Interviewer: The target is a nucleotide pyrophosphohydrolase from Collinsella: MTRVKLTSVRTFPHVAPNKPQALKVLEEASETVEACKKWLLADGFQKCNAEQVPADWADAEFNDLMDEIADTIQASCNLAAALGVEDLTPYLARCEERNRHRGRYDE

The starting binder is a nanobody, numbered sequentially along its chain: QVQLVESGGGLAQAGGSLRLSCAASGRISSDNVMAWFRQPPGKEREFVAAGISGSGRTYYADSVKGRFTISRDNAKNTVYLQMNSLKPEDTAVYYCAAKELLDSPEDTLRQYWGQGTQVTVSS

Here is the predicted structure of the unmutated complex.
């Protein structure tokens, strides 16, 4: 079983429950997709040409992808805060239980 | 089927310039890396420069930094290598390579090579 560790996320002081706030989530997710495509290309190129291309060649693309993932998490937490939610724990637990019921964990 | 066609090779004097072009024919994914490698006489192929689609970073081997510039025309699926301040050590067959990102989980990346173009730099 693999887990990704998160700590609490500090939210922005000026959030509001409106369409622009929700659209930030889409914007950051779209940027995550683009960063992932660039990383897949860079990593795949290095691995296919490992004798000529240094092993750390795709490190910048990897770090950019991690940054976009973090931005997507930030945008989602800002939206939760805009709706008055300070603790996502019960919602994440419900999400995990739904996925378990659907067989996503091979249990 | 994708084919890569290099052009622009030839003879140059030390200190001179050449511009190489590589055009991808056929359908290639807009998500790609296009790159230049070279093989000097009697030596192994070595990396020269690469560019990632979508305003991605450009990369250069240390031996060519500041002298060579890679650029792209994404509309034509063409990559260029501007070679300035040429040295006899730059003498090599220059190969274009491309790697495309596919949507298939079984074949996510595909790589292509051109036939090569000779660059000769006399002292």
């Amino acid at each position: 079983m693999t887990r990704v560790k998160l700590t609490s996320v500090r939210t922005f002081p000026h959030v509001a429950p409106n369409k622009p706030q929700a659209l930030k989530v889409l914007e950051e997710a779209s940027e995550t997709v683009e960063a992932c495509k660039k990383w897949l290309l860079a990593d795949g190129f290095q691995k296919c040409n490992a004798e000529q291309v240094p092993a750390d060649w795709a490190d910048a693309e990897f770090n950019d992808l991690m940054d976009e993932i973090a931005d997507t998490i930030q945008a989602s937490c800002n939206l939760a805060a805009a709706l008055g939610v300070e603790d996502l724990t019960p919602y994440l637990a419900r999400c995990e239980e739904r996925n378990r019921h659907r067989g996503r964990y091979d249990e | 089927q994708v084919q890569l066609v290099e052009s622009g090779g030839g003879l140059a004097q030390a200190g001179g310039s050449l511009r190489l072009s590589c055009a991808a024919s056929g359908r290639i994914s807009s998500d790609n890396v296009m790159a230049w490698f070279r093989q000097p006489p009697g030596k192994e192929r070595e990396f020269v420069a690469a560019g990632i689609s979508g305003s991605g970073r450009t990369y250069y081997a240390d031996s060519v930094k500041g002298r060579f510039t890679i650029s792209r025309d994404n509309a034509k699926n063409t990559v260029y290598l501007q070679m300035n301040s040429l040295k006899p050590e730059d003498t090599a067959v220059y190969y274009c390579a491309a790697k495309e990102l596919l949507d298939s989980p079984e074949d996510t990346l595909r790589q292509y090579w051109g036939q090569g173009t000779q660059v000769t730099v006399s002292s």

Where do they meet?

Designer: On a largely helical target surface, where L41, F45 and W57 offer hydrophobic contacts, bordered by charged K37, K38, E61 and D64. All structures and outcomes here are computed, with each effect resting on a model's rating of the interface rather than a measurement.

Interviewer: What about swapping I52→S, Y59→D and L101→K in the binder?

Designer: I52 rests against target L41, A42 and E61, Y59 against W57 and E61, and L101 against K37, L40 and L41. The mutant scores far below the start. The model cannot place it reliably, probably because so much nonpolar surface turns polar or charged.

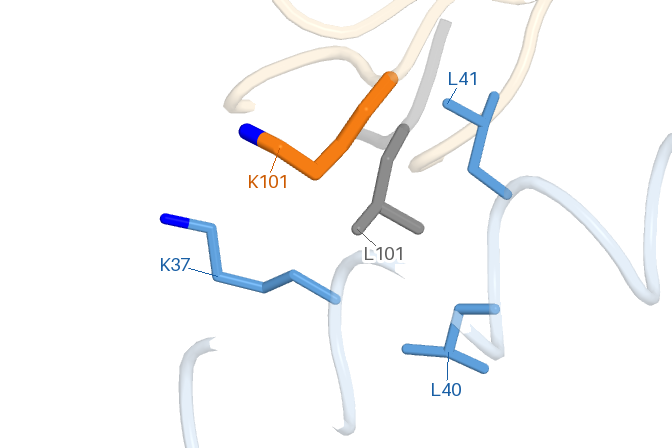
L101→K beside target K37, L40 and L41, with the old side chain gray, the new one orange and target residues blue. The close-ups each come from a single predicted structure, whose polar contacts are dashed; only those that persist from model to model count as bonds in the text.

Interviewer: And G56→P, in CDR2?

Designer: G56 makes no lasting target contact. This mutant scores above the start and becomes the current lead. Proline makes none either, so contacts don't explain the gain; it may stiffen the loop.

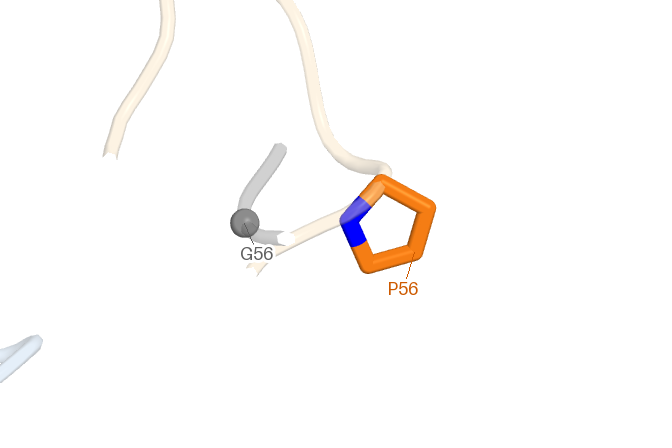
G56→P, with the old binder overlaid on the new pose and no target residue near enough to draw.

Interviewer: What does V33→T do?

Designer: V33, in CDR1, lies against target L41 and F45. The model finds the mutant less likely to bind than the current lead. Threonine keeps F45 but loses L41. Though similar in size, it puts a hydroxyl where a methyl presumably fits better.

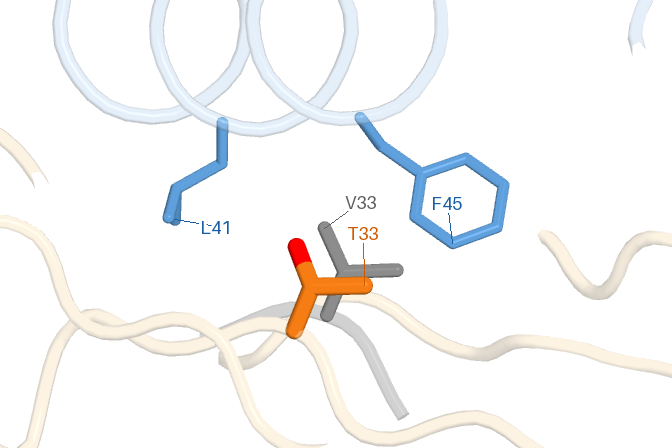
V33→T with target L41 and F45.

Interviewer: How about K99→F?

Designer: K99, in CDR3, touches target G44 and F45. The swap scores above the current lead and takes its place. Phenylalanine meets target F45 and C48, and binder F47 gains a backbone hydrogen bond with target Q52, though binder Y59 loses its bond to E61. An uncharged side chain probably suits this nonpolar patch.

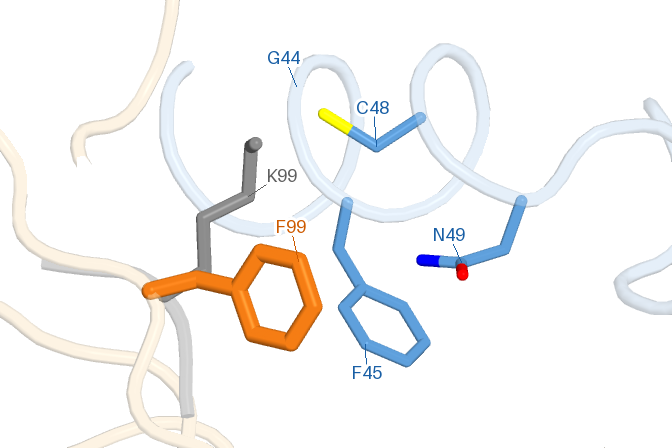
K99→F with target G44, F45, C48 and N49.

Interviewer: Suppose S55→F, P56→G and L109→F come together?

Designer: S55 grazes target K38 and E61, P56 has no steady partner, and L109 covers L41, G44 and F45. By the model, this mutant is much less likely to bind. Positions 55 and 56 hold no contact, while F109 meets target L40 and G44. Undoing the helpful proline may contribute, but the swaps can't be separated.

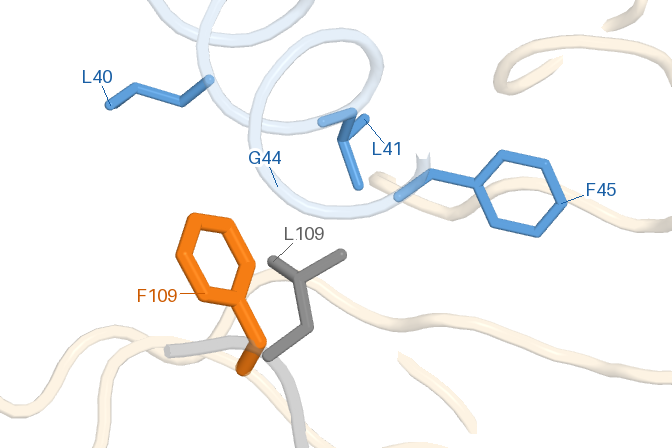
L109→F with target L40, L41, G44 and F45.

Interviewer: What happens with E106→Y?

Designer: E106, in CDR3, doesn't engage the target. The mutant scores level with the current lead, which stays. Tyrosine finds no partner either, which probably explains the indifference.

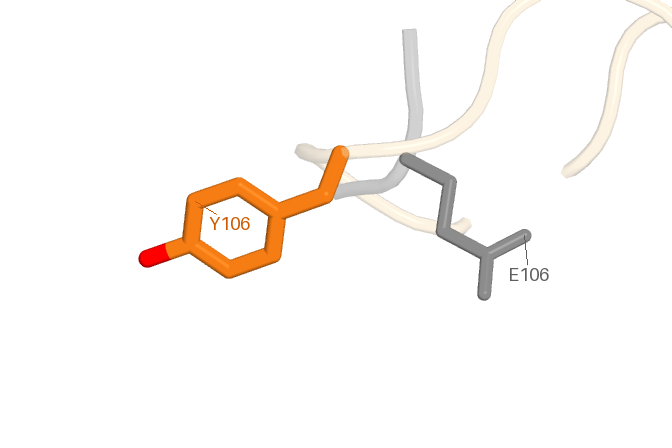
E106→Y, with no target residue close enough to show.

Interviewer: And T108→P, nearby?

Designer: T108 also lacks a stable contact. Predicted binding is about unchanged, so the swap is left out. Proline stays off the target, and binder Y59 trades contact with target P54 for a hydrogen bond to E61.

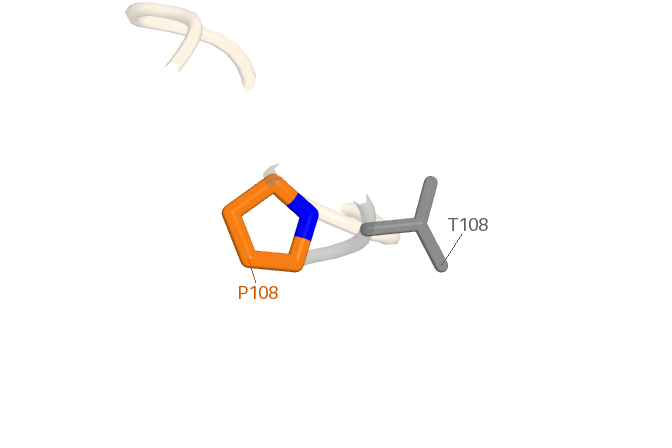
T108→P, with no target residue in drawing range.

Interviewer: Take I52→E, R57→N and Y59→W.

Designer: In the current lead, I52 touches target L41, A42 and W57, binder R57 hydrogen-bonds to the backbone of target W57, and Y59 lies on P54 and W57. The mutant scores far below it. E52 retains only target L41, N57 disengages, and W59 keeps W57. Adding an acid and removing a base near target E61 plausibly hurts.

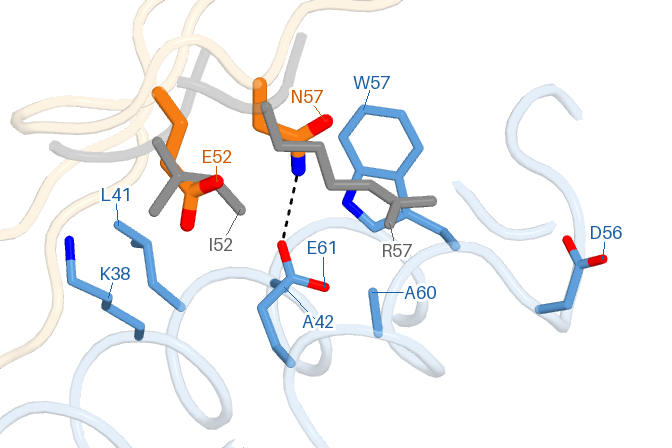
I52→E and R57→N near target L41, A42, W57 and E61.

Interviewer: What of F99→L, E106→Y and D107→E?

Designer: F99 sits on target F45 and C48, while the others have no regular contact. The model rates this mutant more likely to bind, so all three swaps enter the current lead. L99 meets target L41, G44 and F45, and binder F47 and A50 gain target W57. Y106 and E107 stay clear. Leucine may fit the helix better, but no mutant isolates it.

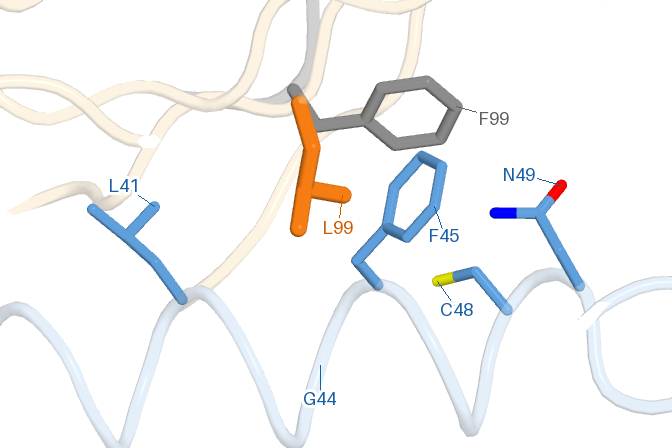
F99→L with target L41, G44, F45, C48 and N49.

Interviewer: Does T108→P behave differently on this background?

Designer: T108 still has no target partner. The mutant scores on a par with the current lead and isn't kept. Proline adds no contact, suggesting a tolerant position.

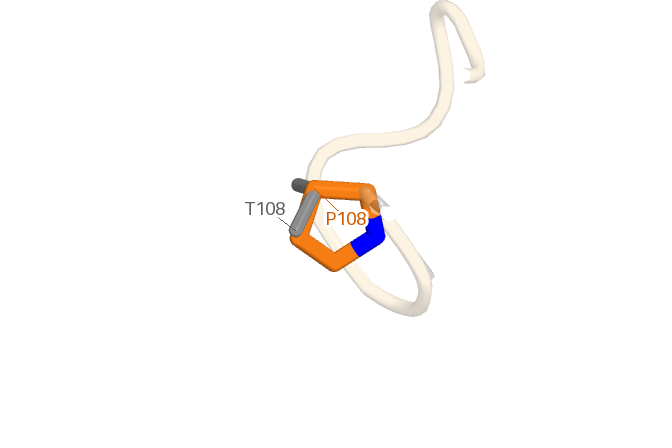
T108→P, again with no target residue near enough to draw.

Interviewer: And S55→F with P56→G and L99→F?

Designer: S55 now leans on target K38, P56 remains free, and L99 spans L41, G44 and F45. This scores far below the current lead. F55 loses K38, G56 gains nothing, and F99 returns to target F45 and C48. Both mutants combining F55 and G56 fall steeply, which casts suspicion on that pair.

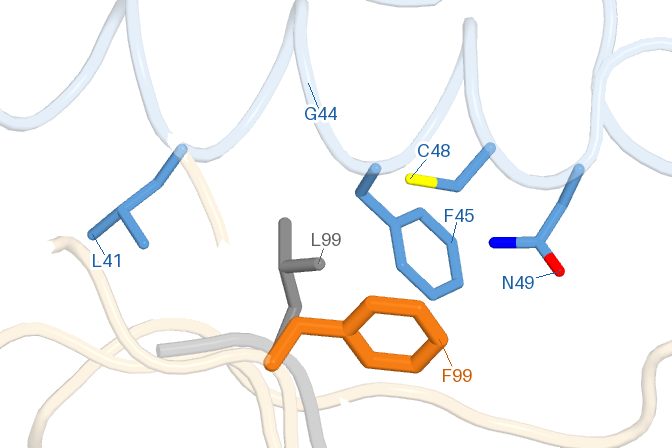
L99→F with target L41, G44, F45, C48 and N49.

Interviewer: How do V33→I, S104→D and T108→P fare?

Designer: Only V33 steadily touches the target, at L41 and F45. The mutant is about as likely to bind, by the model, and the current lead stands. Isoleucine keeps both contacts, while D104 and P108 make none. Unlike threonine, it preserves the nonpolar character that position 33 seems to need.

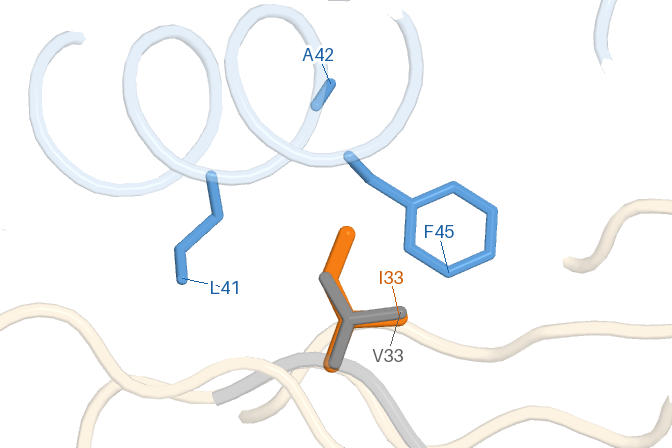
V33→I with target L41, A42 and F45.

Interviewer: What about D31→F, S55→E and R57→N?

Designer: D31 forms a salt bridge with target K37, though close to the like-charged E34. S55 touches K38, and R57 lies on A60 and pairs with E61 and D64. The mutant scores far below the current lead. F31 still touches target K37, E55 loses contact, and N57 just brushes E61. The lost salt bridges probably outweigh any relief from repulsion.

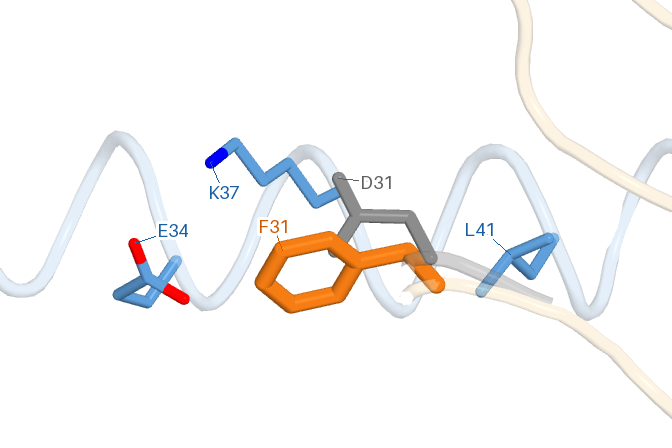
D31→F with target E34, K37 and L41.

Interviewer: And G54→S, Y59→I and E100→F?

Designer: G54 has a backbone hydrogen bond with target K38, Y59 rests on W57 and hydrogen-bonds to E61, and E100 grazes L41. The model considers this mutant less likely to bind. S54 keeps the bond, and F100 still only grazes L41. I59 touches target P54 and W57 but has no hydroxyl for E61, one possible cost.

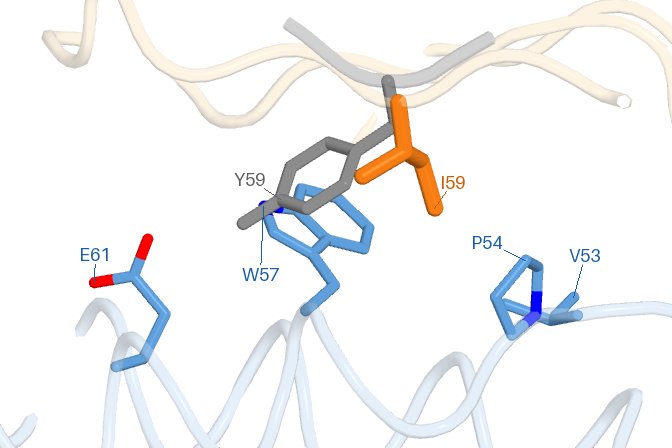
Y59→I with target V53, P54, W57 and E61.

Interviewer: What comes of I52→Q, G54→S and R57→G?

Designer: I52 nestles among target K38, L41, A42 and E61, G54 bonds to K38, and R57 pairs with E61 and D64. The result scores below the current lead. The glutamine touches target K38 and L41 and hydrogen-bonds to K38's backbone, but S54 loses its bond and G57 has no partner. The new bond apparently cannot repay the lost packing and charge pairing.

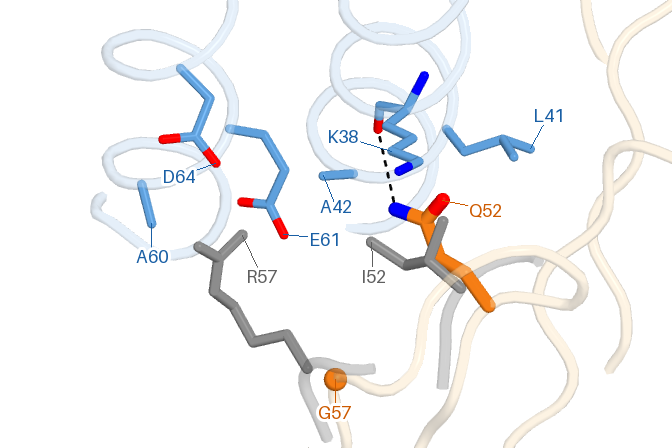
I52→Q and R57→G near target K38, L41, E61 and D64.

Interviewer: And I52→W, R57→M and Q111→V?

Designer: I52 and R57 start with those same contacts, and Q111, in CDR3, hydrogen-bonds to target N49. This mutant is predicted to be much less likely to bind. W52 meets target L41, A42 and W57, while M57 only skims E61 and V111 skims C48. Binder G54 also loses its bond to K38. Extra hydrophobic surface seems a poor substitute for these polar links.

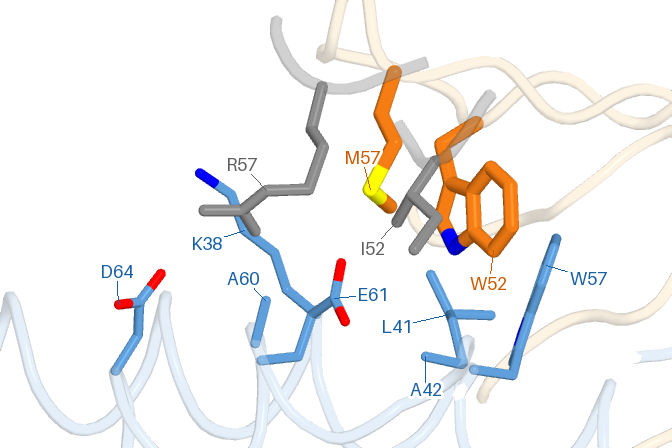
I52→W and R57→M near target L41, A42, W57, E61 and D64.

Interviewer: What does S104→D do alone?

Designer: S104, in CDR3, has no settled contact. The mutant scores about the same as the current lead and isn't adopted. Aspartate also stays off the target, so its charge probably matters little.

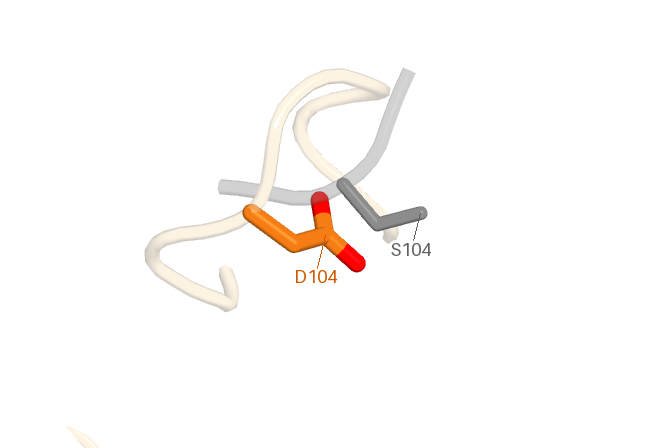
S104→D, with no target residue close enough to show.

Interviewer: And I52→L?

Designer: I52 contacts target K38, L41, A42 and E61. The swap scores below the current lead. Leucine keeps all but L41. Since the two residues are isomers, the position of the branch probably matters as well as hydrophobicity.

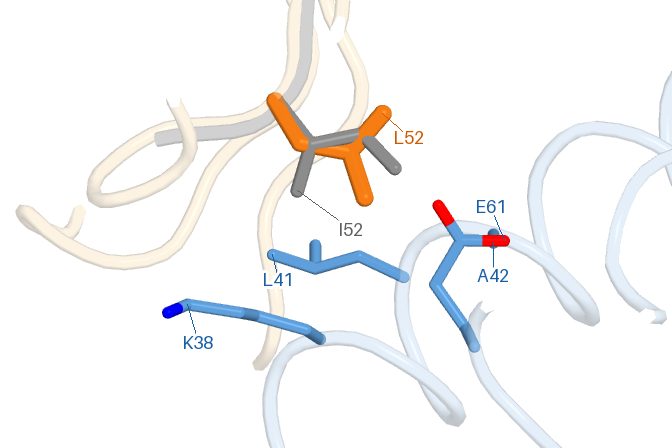
I52→L with target K38, L41, A42 and E61.

Interviewer: Which design is best overall?

Designer: The one carrying G56→P, K99→L, E106→Y and D107→E, which scores far above the start and has a confidently predicted interface: QVQLVESGGGLAQAGGSLRLSCAASGRISSDNVMAWFRQPPGKEREFVAAGISGSPRTYYADSVKGRFTISRDNAKNTVYLQMNSLKPEDTAVYYCAALELLDSPYETLRQYWGQGTQVTVSS

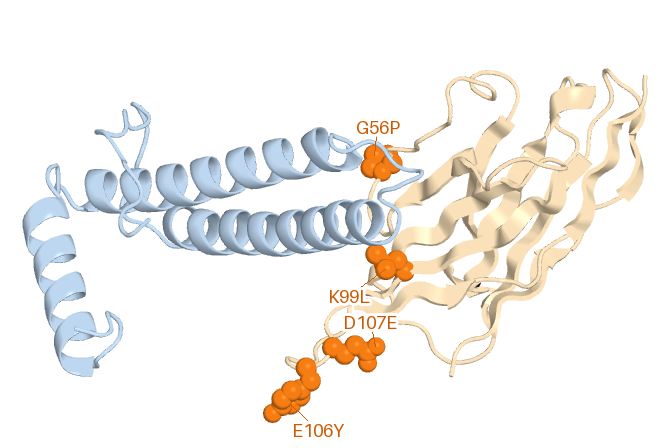
The whole final complex, target pale blue and binder pale orange, with side chains that differ from the start as orange spheres.

Interviewer: So what does this target want from a binder?

Designer: The predictions favor nonpolar side chains over target L41 and F45: valine or isoleucine at binder position 33, isoleucine at 52, and leucine at 99 and 101. Framework F37 and F47 also cover target F45, though no swap tests them. Around that core, the favored design pairs binder D31 with target K37, R57 with E61 and D64, Y59 with W57 and E61, and Q111 with N49. Evidence for those polar links comes from combined swaps, so their individual worth is uncertain.

In CDR2, the model prefers proline at 56 despite its lack of contact, while binder positions 104, 106 and 108 appear tolerant. The predictions argue against polar swaps in the core, reshaping I52, removing R57's charge, and combining F55 with G56.